User: How does a nanobody grip a surface where greasy side chains lie among positive charges? The target is a bacterial PilZ domain-containing protein.

Target sequence: MADSVDSMEKRRHQRRKVKITALLKMGIYLSGRGYAKDISLSGMCLVAPNLFKFIKQSQINDYLGAHIRIMFPSHALTVTGTLVRIDSAKGEGALAITNTSNDDAWQNICSG

Starting nanobody: EVQLVESGGGLVQAGGSLRLSCVASGITLNGDALAWYRQPPGNERDWVATIWDGEPFYADSVKGRFTVSRDNAKNTLYLQMNSLEPEDTATYYCWDDPHQIWGQGTLVTVSS

The two are predicted to dock like this:
């Protein structure tokens, strides 16, 4: 039983390298297009320079914890989460996933 | 009950134009992420365009030729297709993300 729980938690965080086109919304007025470069059941890293490169280093803490909505058009799938890290120099953001529009589809994408 | 009904498909010569409509009933399309997809004969369904909180996004293959828009008063999503190519031949579907529903499709045939 303990091993089973440990194994499920490890798979939940296991990252798969991908390049999946993503449409992004953060708040009401901030949007962008990019791609997910890695994904797991619990999170992902997004590359979206038109959004993340324009966040000043002094503003990063203002955006941490912000809700972000992600649409993956190739899979007709929406994921929501919170920003946990921003690398403005690389135009990247990492998020912790809070919800998907289809958990089974997300699991399939993550397991490849 | 929520329904999406596509119309406006038909036979058109290469270089021509066509406007597709998707009428929603049982829901208001306000604020939703709405999309057009297409399924070429014998192939998988491909993303074409999304309008999300009023902002349009396009697949690279249609950018500059297709325009997605909506008319809230008519509860209708549009796809204006210009400079049509034989490769645009497909059944076109609309998709409403919040309700996870597809329309029945409308066939577009582009002849050389």
């Amino acid at each position: 039983m303990a091993d089973s729980v440990d194994s499920m938690e490890k798979r939940r965080h296991q990252r798969r390298k991908v390049k999946i086109t993503a449409l992004l919304k953060m708040g009401i007025y901030l949007s962008g297009r990019g791609y997910a470069k890695d994904i797991s059941l619990s999170g992902m890293c997004l590359v979206a320079p038109n959004l993340f490169k324009f966040i000043k280093q002094s503003q990063i803490n203002d955006y941490l914890g912000a809700h972000i909505r992600i649409m993956f058009p190739s899979h007709a799938l929406t994921v929501t989460g919170t920003l946990v890290r921003i690398d403005s120099a690389k135009g990247e953001g990492a998020l912790a996933i809070t919800n998907t529009s289809n958990d089974d589809a997300w699991q399939n994408i993550c397991s490849g | 009950e929520v329904q999406l009904v596509e119309s406006g498909g038909g036979l058109v010569q290469a270089g021509g134009s066509l406007r597709l409509s998707c009428v929603a009933s049982g829901i208001t399309l306000n604020g939703d992420a709405l999309a057009w997809y297409r399924q070429p004969p014998g192939n998988e369904r491909d993303w074409v365009a999304t309008i999300w909180d009023g902002e349009p996004f396009y697949a690279d293959s249609v950018k500059g030729r297709f325009t997605v828009s909506r008319d809230n008063a008519k509860n209708t999503l549009y796809l204006q297709m210009n400079s049509l190519e034989p490769e645009d031949t497909a059944t076109y579907y609309c998709w409403d993300d919040p309700h996870q529903i597809w329309g029945q499709g409308t066939l577009v045939t582009v002849s050389s």

Model: It has to cover the nonpolar groups while leaving the charged ones with partners or water. The site is mostly strands, with the target's L23, M71, P73 and A76 alongside K25, R33 and R69. All structures and binding effects here are computed, so they are plausible estimates and not measurements. Numbering is sequential along each chain, not by an antibody scheme. Each variant is compared with the template, the best design so far.

User: The binder's F57, in CDR2, rests against the target's L23. What does F57N do?

Model: The prediction puts it level with the template. Asparagine still touches L23, so in this setting the contact apparently does not require a ring.

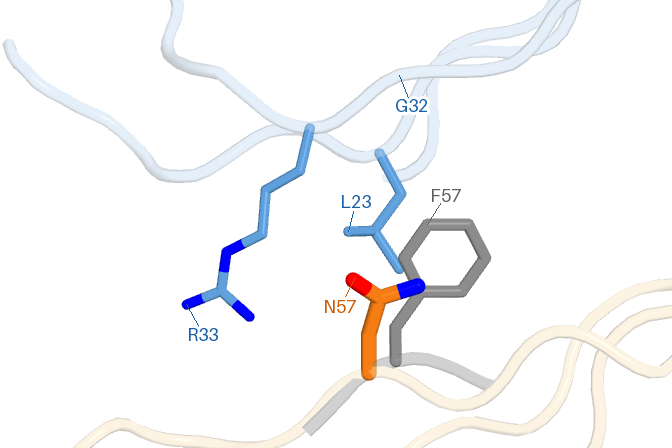
F57N near L23, G32 and R33, with the old side chain gray, the new one orange and target residues blue. Each close-up shows one of several predicted models, with close polar atoms joined by dashes; some don't hold up in repeat predictions, and the text doesn't count them.

User: E55, also in CDR2, forms a salt bridge with the target's K25 and a hydrogen bond with S31. What about E55L?

Model: It comes out behind in the prediction. Leucine only grazes S31, and the binder's D53 switches from R69 to K25. Losing a polar side chain beside polar partners is the likely cost.

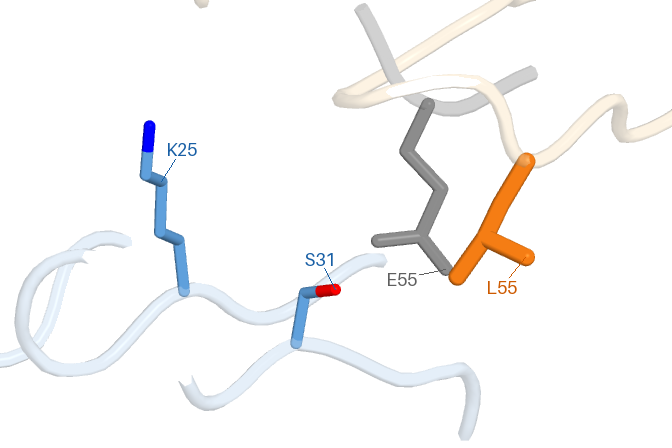
E55L with the target's K25 and S31.

User: And E55R, reversing the charge that faces K25?

Model: That is a predicted tie. Arginine hydrogen-bonds to the side chain and backbone of S31, while the binder's D53 takes K25 and its D32 takes R69. Keeping a bond to S31 may be what separates arginine from leucine.

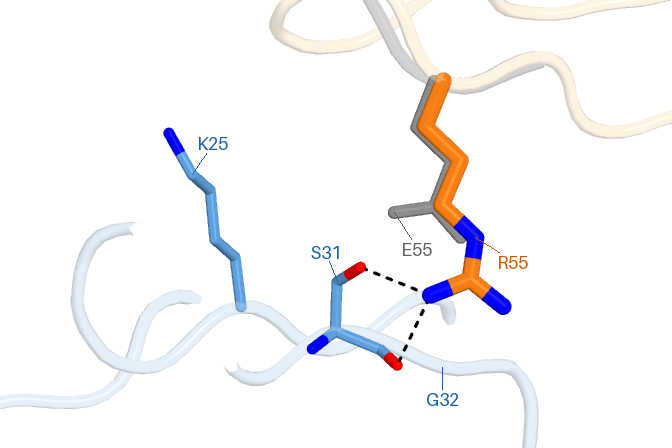
E55R with the target's K25, S31 and G32.

User: The binder's A59, in CDR2, just brushes the target's R33. How does A59D fare?

Model: The prediction hardly moves. Aspartate makes no lasting target contact, so the added charge seems to go unused.

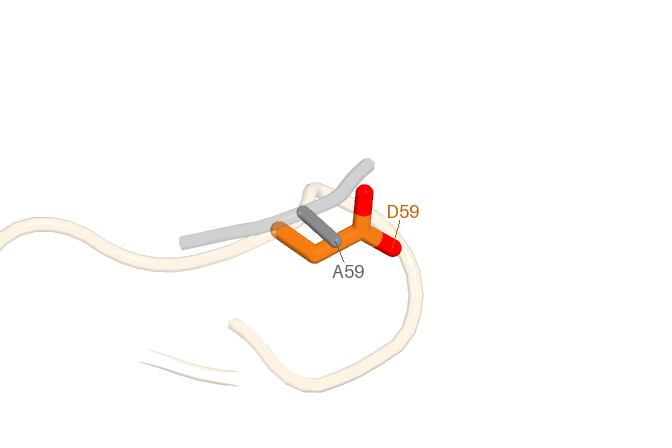
A59D, with no target residue close enough to draw.

User: W95, in the binder's CDR3, lies against the target's A76. What happens with W95R?

Model: It comes out even. Arginine also reaches A76, perhaps using its nonpolar stem, though the binder's W102 loses A76 and its D97 loses M71 and T78.

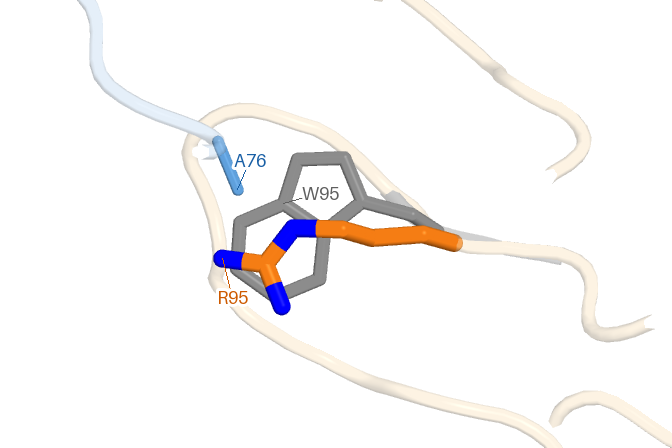
W95R with the target's A76.

User: That CDR3 residue, D97, touches M71 and hydrogen-bonds to T78. What about D97T?

Model: Neither ahead nor behind in the prediction. Threonine sits against T78 without the hydrogen bond, which suggests the bond contributes little in this template.

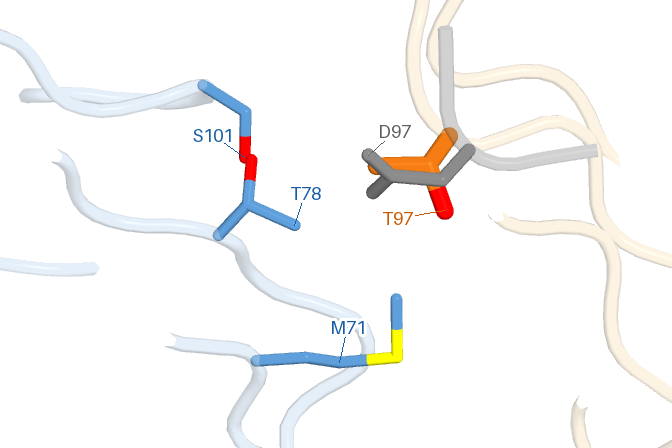
D97T with the target's M71, T78 and S101.

User: W52, in CDR2, spans the target's L23, L24, K25, R69, I70 and M71, and its backbone hydrogen-bonds to K25. What does W52D do?

Model: This variant comes out behind. Aspartate pairs with R69 and touches M71, but the rest of the coverage disappears, as do the salt bridges from the binder's D53 and E55. A small acid probably cannot replace so broad a ring.

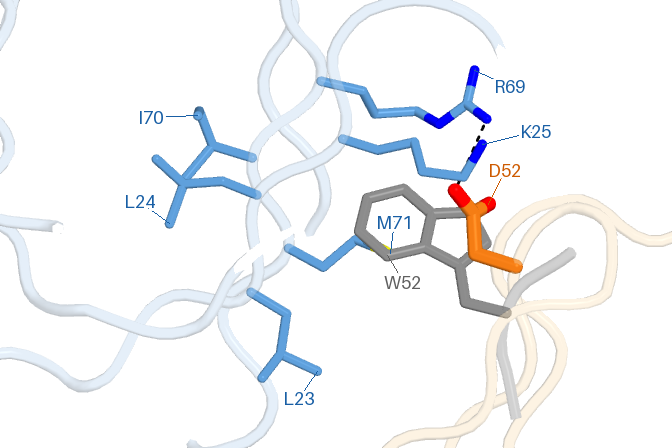
W52D with the target's L23, L24, K25, R69, I70 and M71.

User: Back at the binder's F57, against L23, how does F57Y compare?

Model: The prediction leaves it alongside the template. Tyrosine keeps the L23 contact, and its hydroxyl brings no evident benefit.

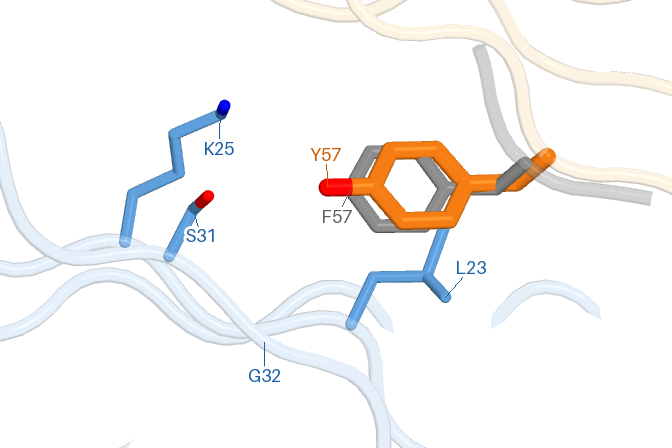
F57Y with the target's L23, K25, S31 and G32.

User: D53, in CDR2, makes a salt bridge with the target's R69. What about D53K?

Model: It comes out far behind, and the prediction cannot place the binder with confidence. There are no reliable new contacts to read, but a lysine near K25 and R69 would plausibly be repelled.

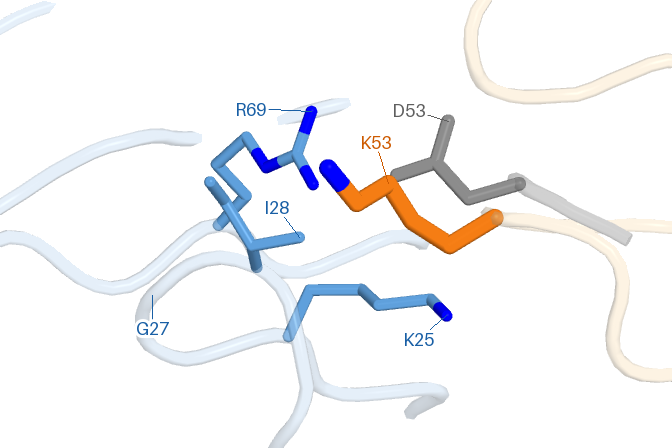
D53K laid onto the template's pose, with the target's K25, G27, I28 and R69.

User: E55D shortens the binder's acid that meets K25 and S31. How does that go?

Model: It comes out ahead in the prediction and becomes the template. Aspartate keeps both interactions, and the binder's W95 replaces D97 against M71. The shorter chain may hold the same partners with less flexibility to lose, though the contacts alone do not explain the gain.

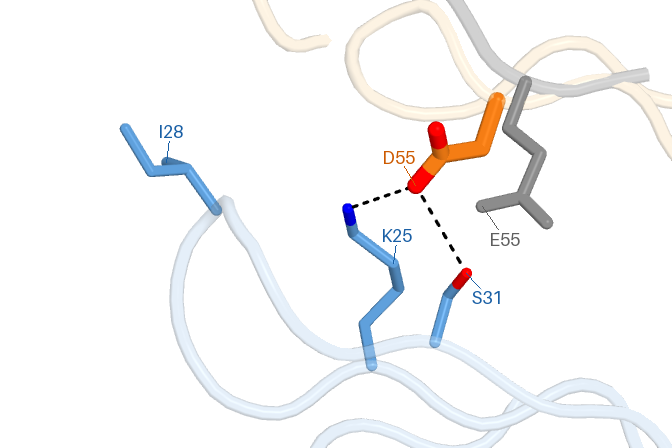
E55D with the target's K25, I28 and S31.

User: With D55 in place, what about A59R, where the binder's alanine skims R33?

Model: There is no appreciable predicted difference. Like aspartate, arginine finds no stable partner, so this position appears indifferent to charge.

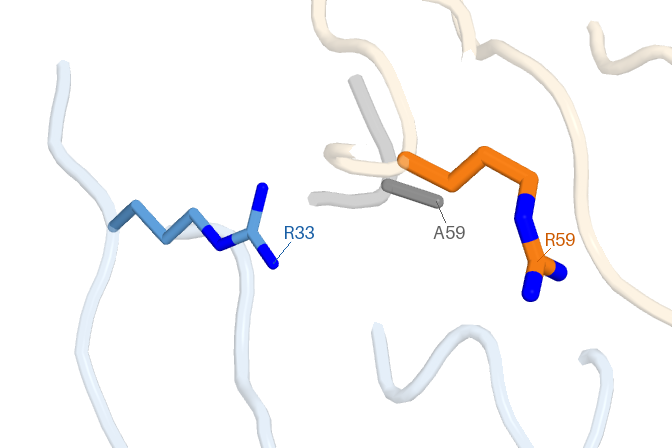
A59R with the target's R33.

User: W52Y puts a different aromatic where the binder's tryptophan covers L23 to K25 and R69 to M71. What follows?

Model: The variant comes out far behind. Tyrosine retains L23, K25 and M71 and hydrogen-bonds to the backbone of R69, but no longer lies against L24, R69 or I70. Together with W52D, this suggests that the size and shape of the indole matter.

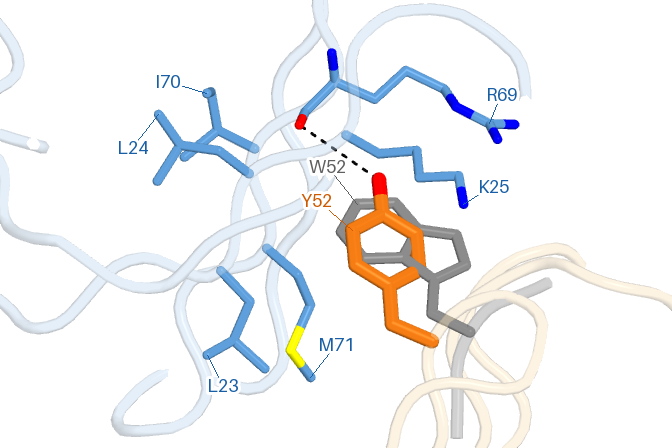
W52Y with the target's L23, L24, K25, R69, I70 and M71.

User: A35, in the binder's CDR1, makes only glancing contact with M71. And A35E?

Model: Far behind in the prediction, with no dependable binding arrangement. One possible reason is that glutamate forces bulk and an unpaired charge toward the target's nonpolar M71 and P73.

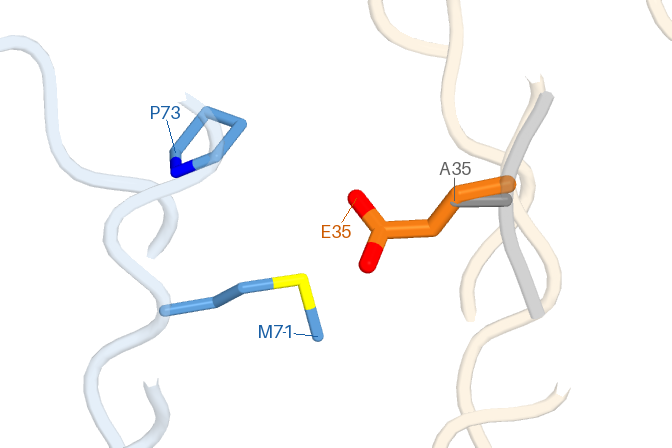
A35E with the target's M71 and P73.

User: The binder's F57 still leans on L23. What does F57L give?

Model: It comes out far behind too. Leucine touches L23, but elsewhere the binder's T50 loses L23, D55 loses its bond to S31, and W95 loses M71. Its branched shape may unsettle the neighbors. Since asparagine was tolerated in the earlier template, loss of the ring is not a sufficient explanation.

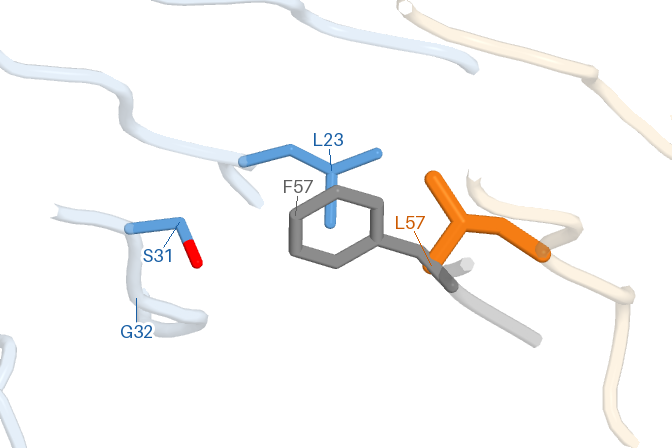
F57L with the target's L23, S31 and G32.

User: T50, in CDR2, now contacts the target's L23 and M71. How about T50D?

Model: The prediction has it far behind. Aspartate forms a salt bridge with R33 and the binder shifts, with its W47 leaving L23 and its W52 no longer lying against R69 and I70. New polar contacts appear, but they seem a poor trade for the nonpolar fit.

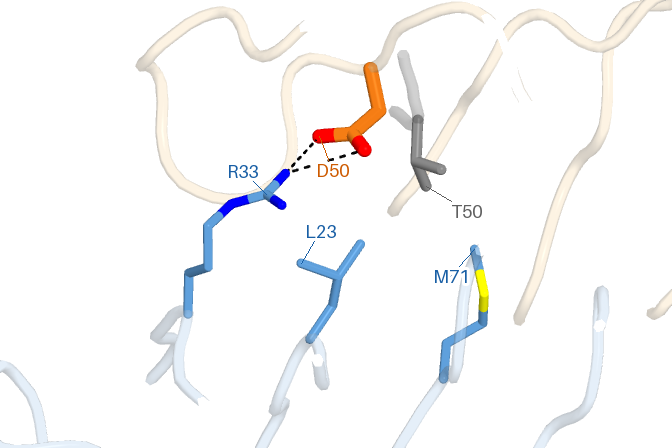
T50D with the target's L23, R33 and M71.

User: What about F57Y, at the L23 contact, now that the template carries D55?

Model: This time it comes out behind. Tyrosine still meets L23, and the contacts do not explain the drop. A change that is neutral in one template need not be neutral in another.

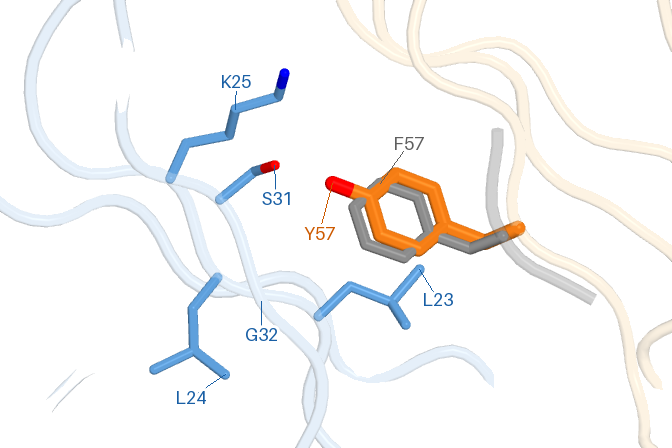
F57Y in the D55 template, with the target's L23, L24, K25, S31 and G32.

User: The binder's G31, in CDR1, has no regular contact with the target. What does G31Y do?

Model: It draws level in the prediction. Tyrosine makes only fleeting contact with R69, probably too peripheral to matter.

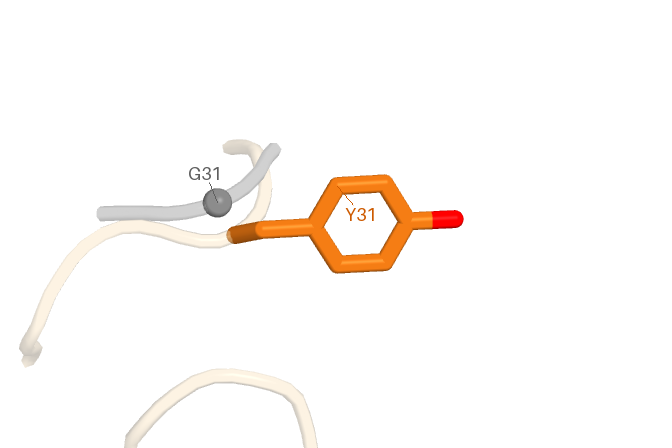
G31Y, with no target residue close enough to draw.

User: A33, in CDR1, touched M71 at the start but has no persistent contact in this template. And A33I?

Model: That comes out ahead and is carried forward with D55. Isoleucine reaches M71, plausibly filling nonpolar space that alanine leaves open. The binder's W52 regains its backbone bond to K25, T50 loses M71, and D97 replaces D53 as the partner of R69.

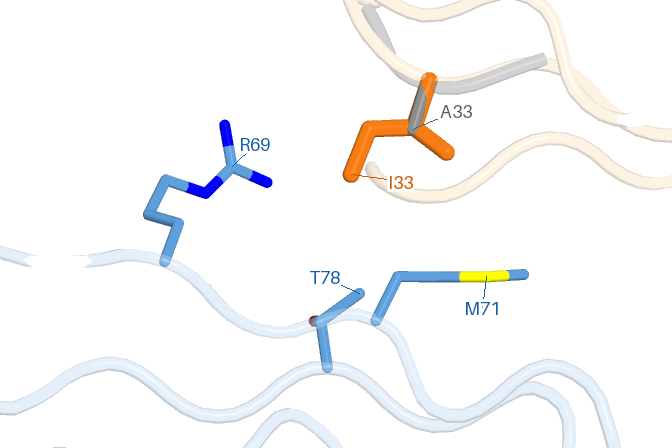
A33I with the target's R69, M71 and T78.

User: So the binder's D97 now pairs with R69, and both touches and hydrogen-bonds to T78. What about D97E?

Model: The prediction puts it ahead, making it the new template. Glutamate keeps the same interactions. Its extra length may let it reach them with less strain, though that is only an inference.

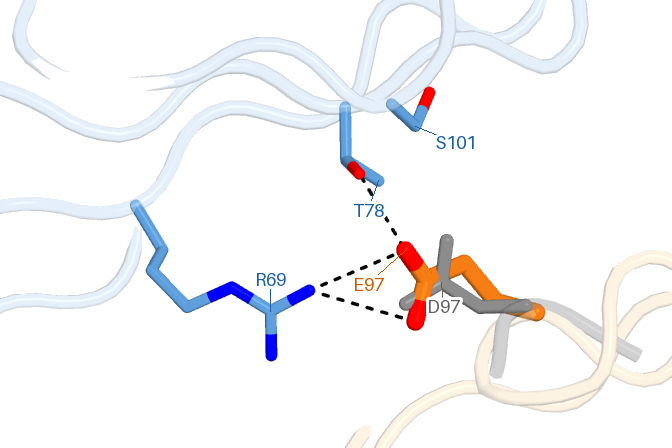
D97E with the target's R69, T78 and S101.

User: Which design is best overall?

Model: The one carrying E55D, A33I and D97E. It comes out far ahead of the start, with a confidently predicted interface.

Final nanobody: EVQLVESGGGLVQAGGSLRLSCVASGITLNGDILAWYRQPPGNERDWVATIWDGDPFYADSVKGRFTVSRDNAKNTLYLQMNSLEPEDTATYYCWDEPHQIWGQGTLVTVSS

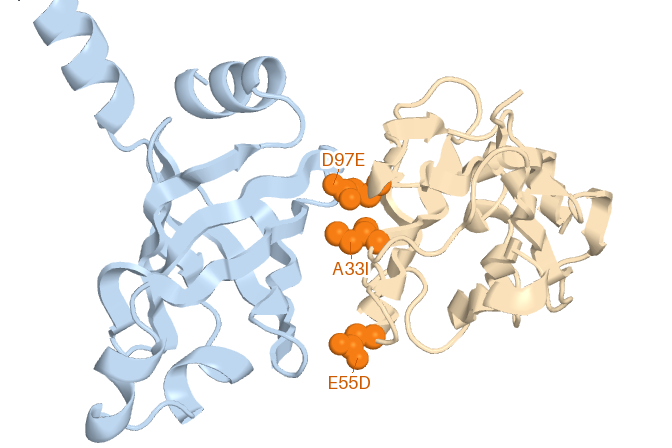
The final complex, with the target pale blue, the binder pale orange and the side chains that differ from the start as orange spheres.

User: What does this target want from a binder?

Model: The predictions favor a close nonpolar fit over the target's L23 and M71, with tryptophan at binder position 52, isoleucine at 33, threonine at 50 and, once D55 is present, phenylalanine at 57. The framework's Y37, W47 and W102 extend the contact across P73 and A76, though they are untested here.

Around that center, the predictions favor acids facing the target's positive charges. In the final model, the binder's D53 and D55 meet K25, D32 and E97 meet R69, and D60 meets R33. Length matters, with the shorter acid preferred at 55 and the longer at 97. Binder positions 31, 59 and 95 tolerate the changes tried.

The predictions argue against shrinking W52, lysine at 53, leucine at 55 or 57, and acids at 35 or 50, where even a new salt bridge from D50 does not appear to repay the disturbed fit.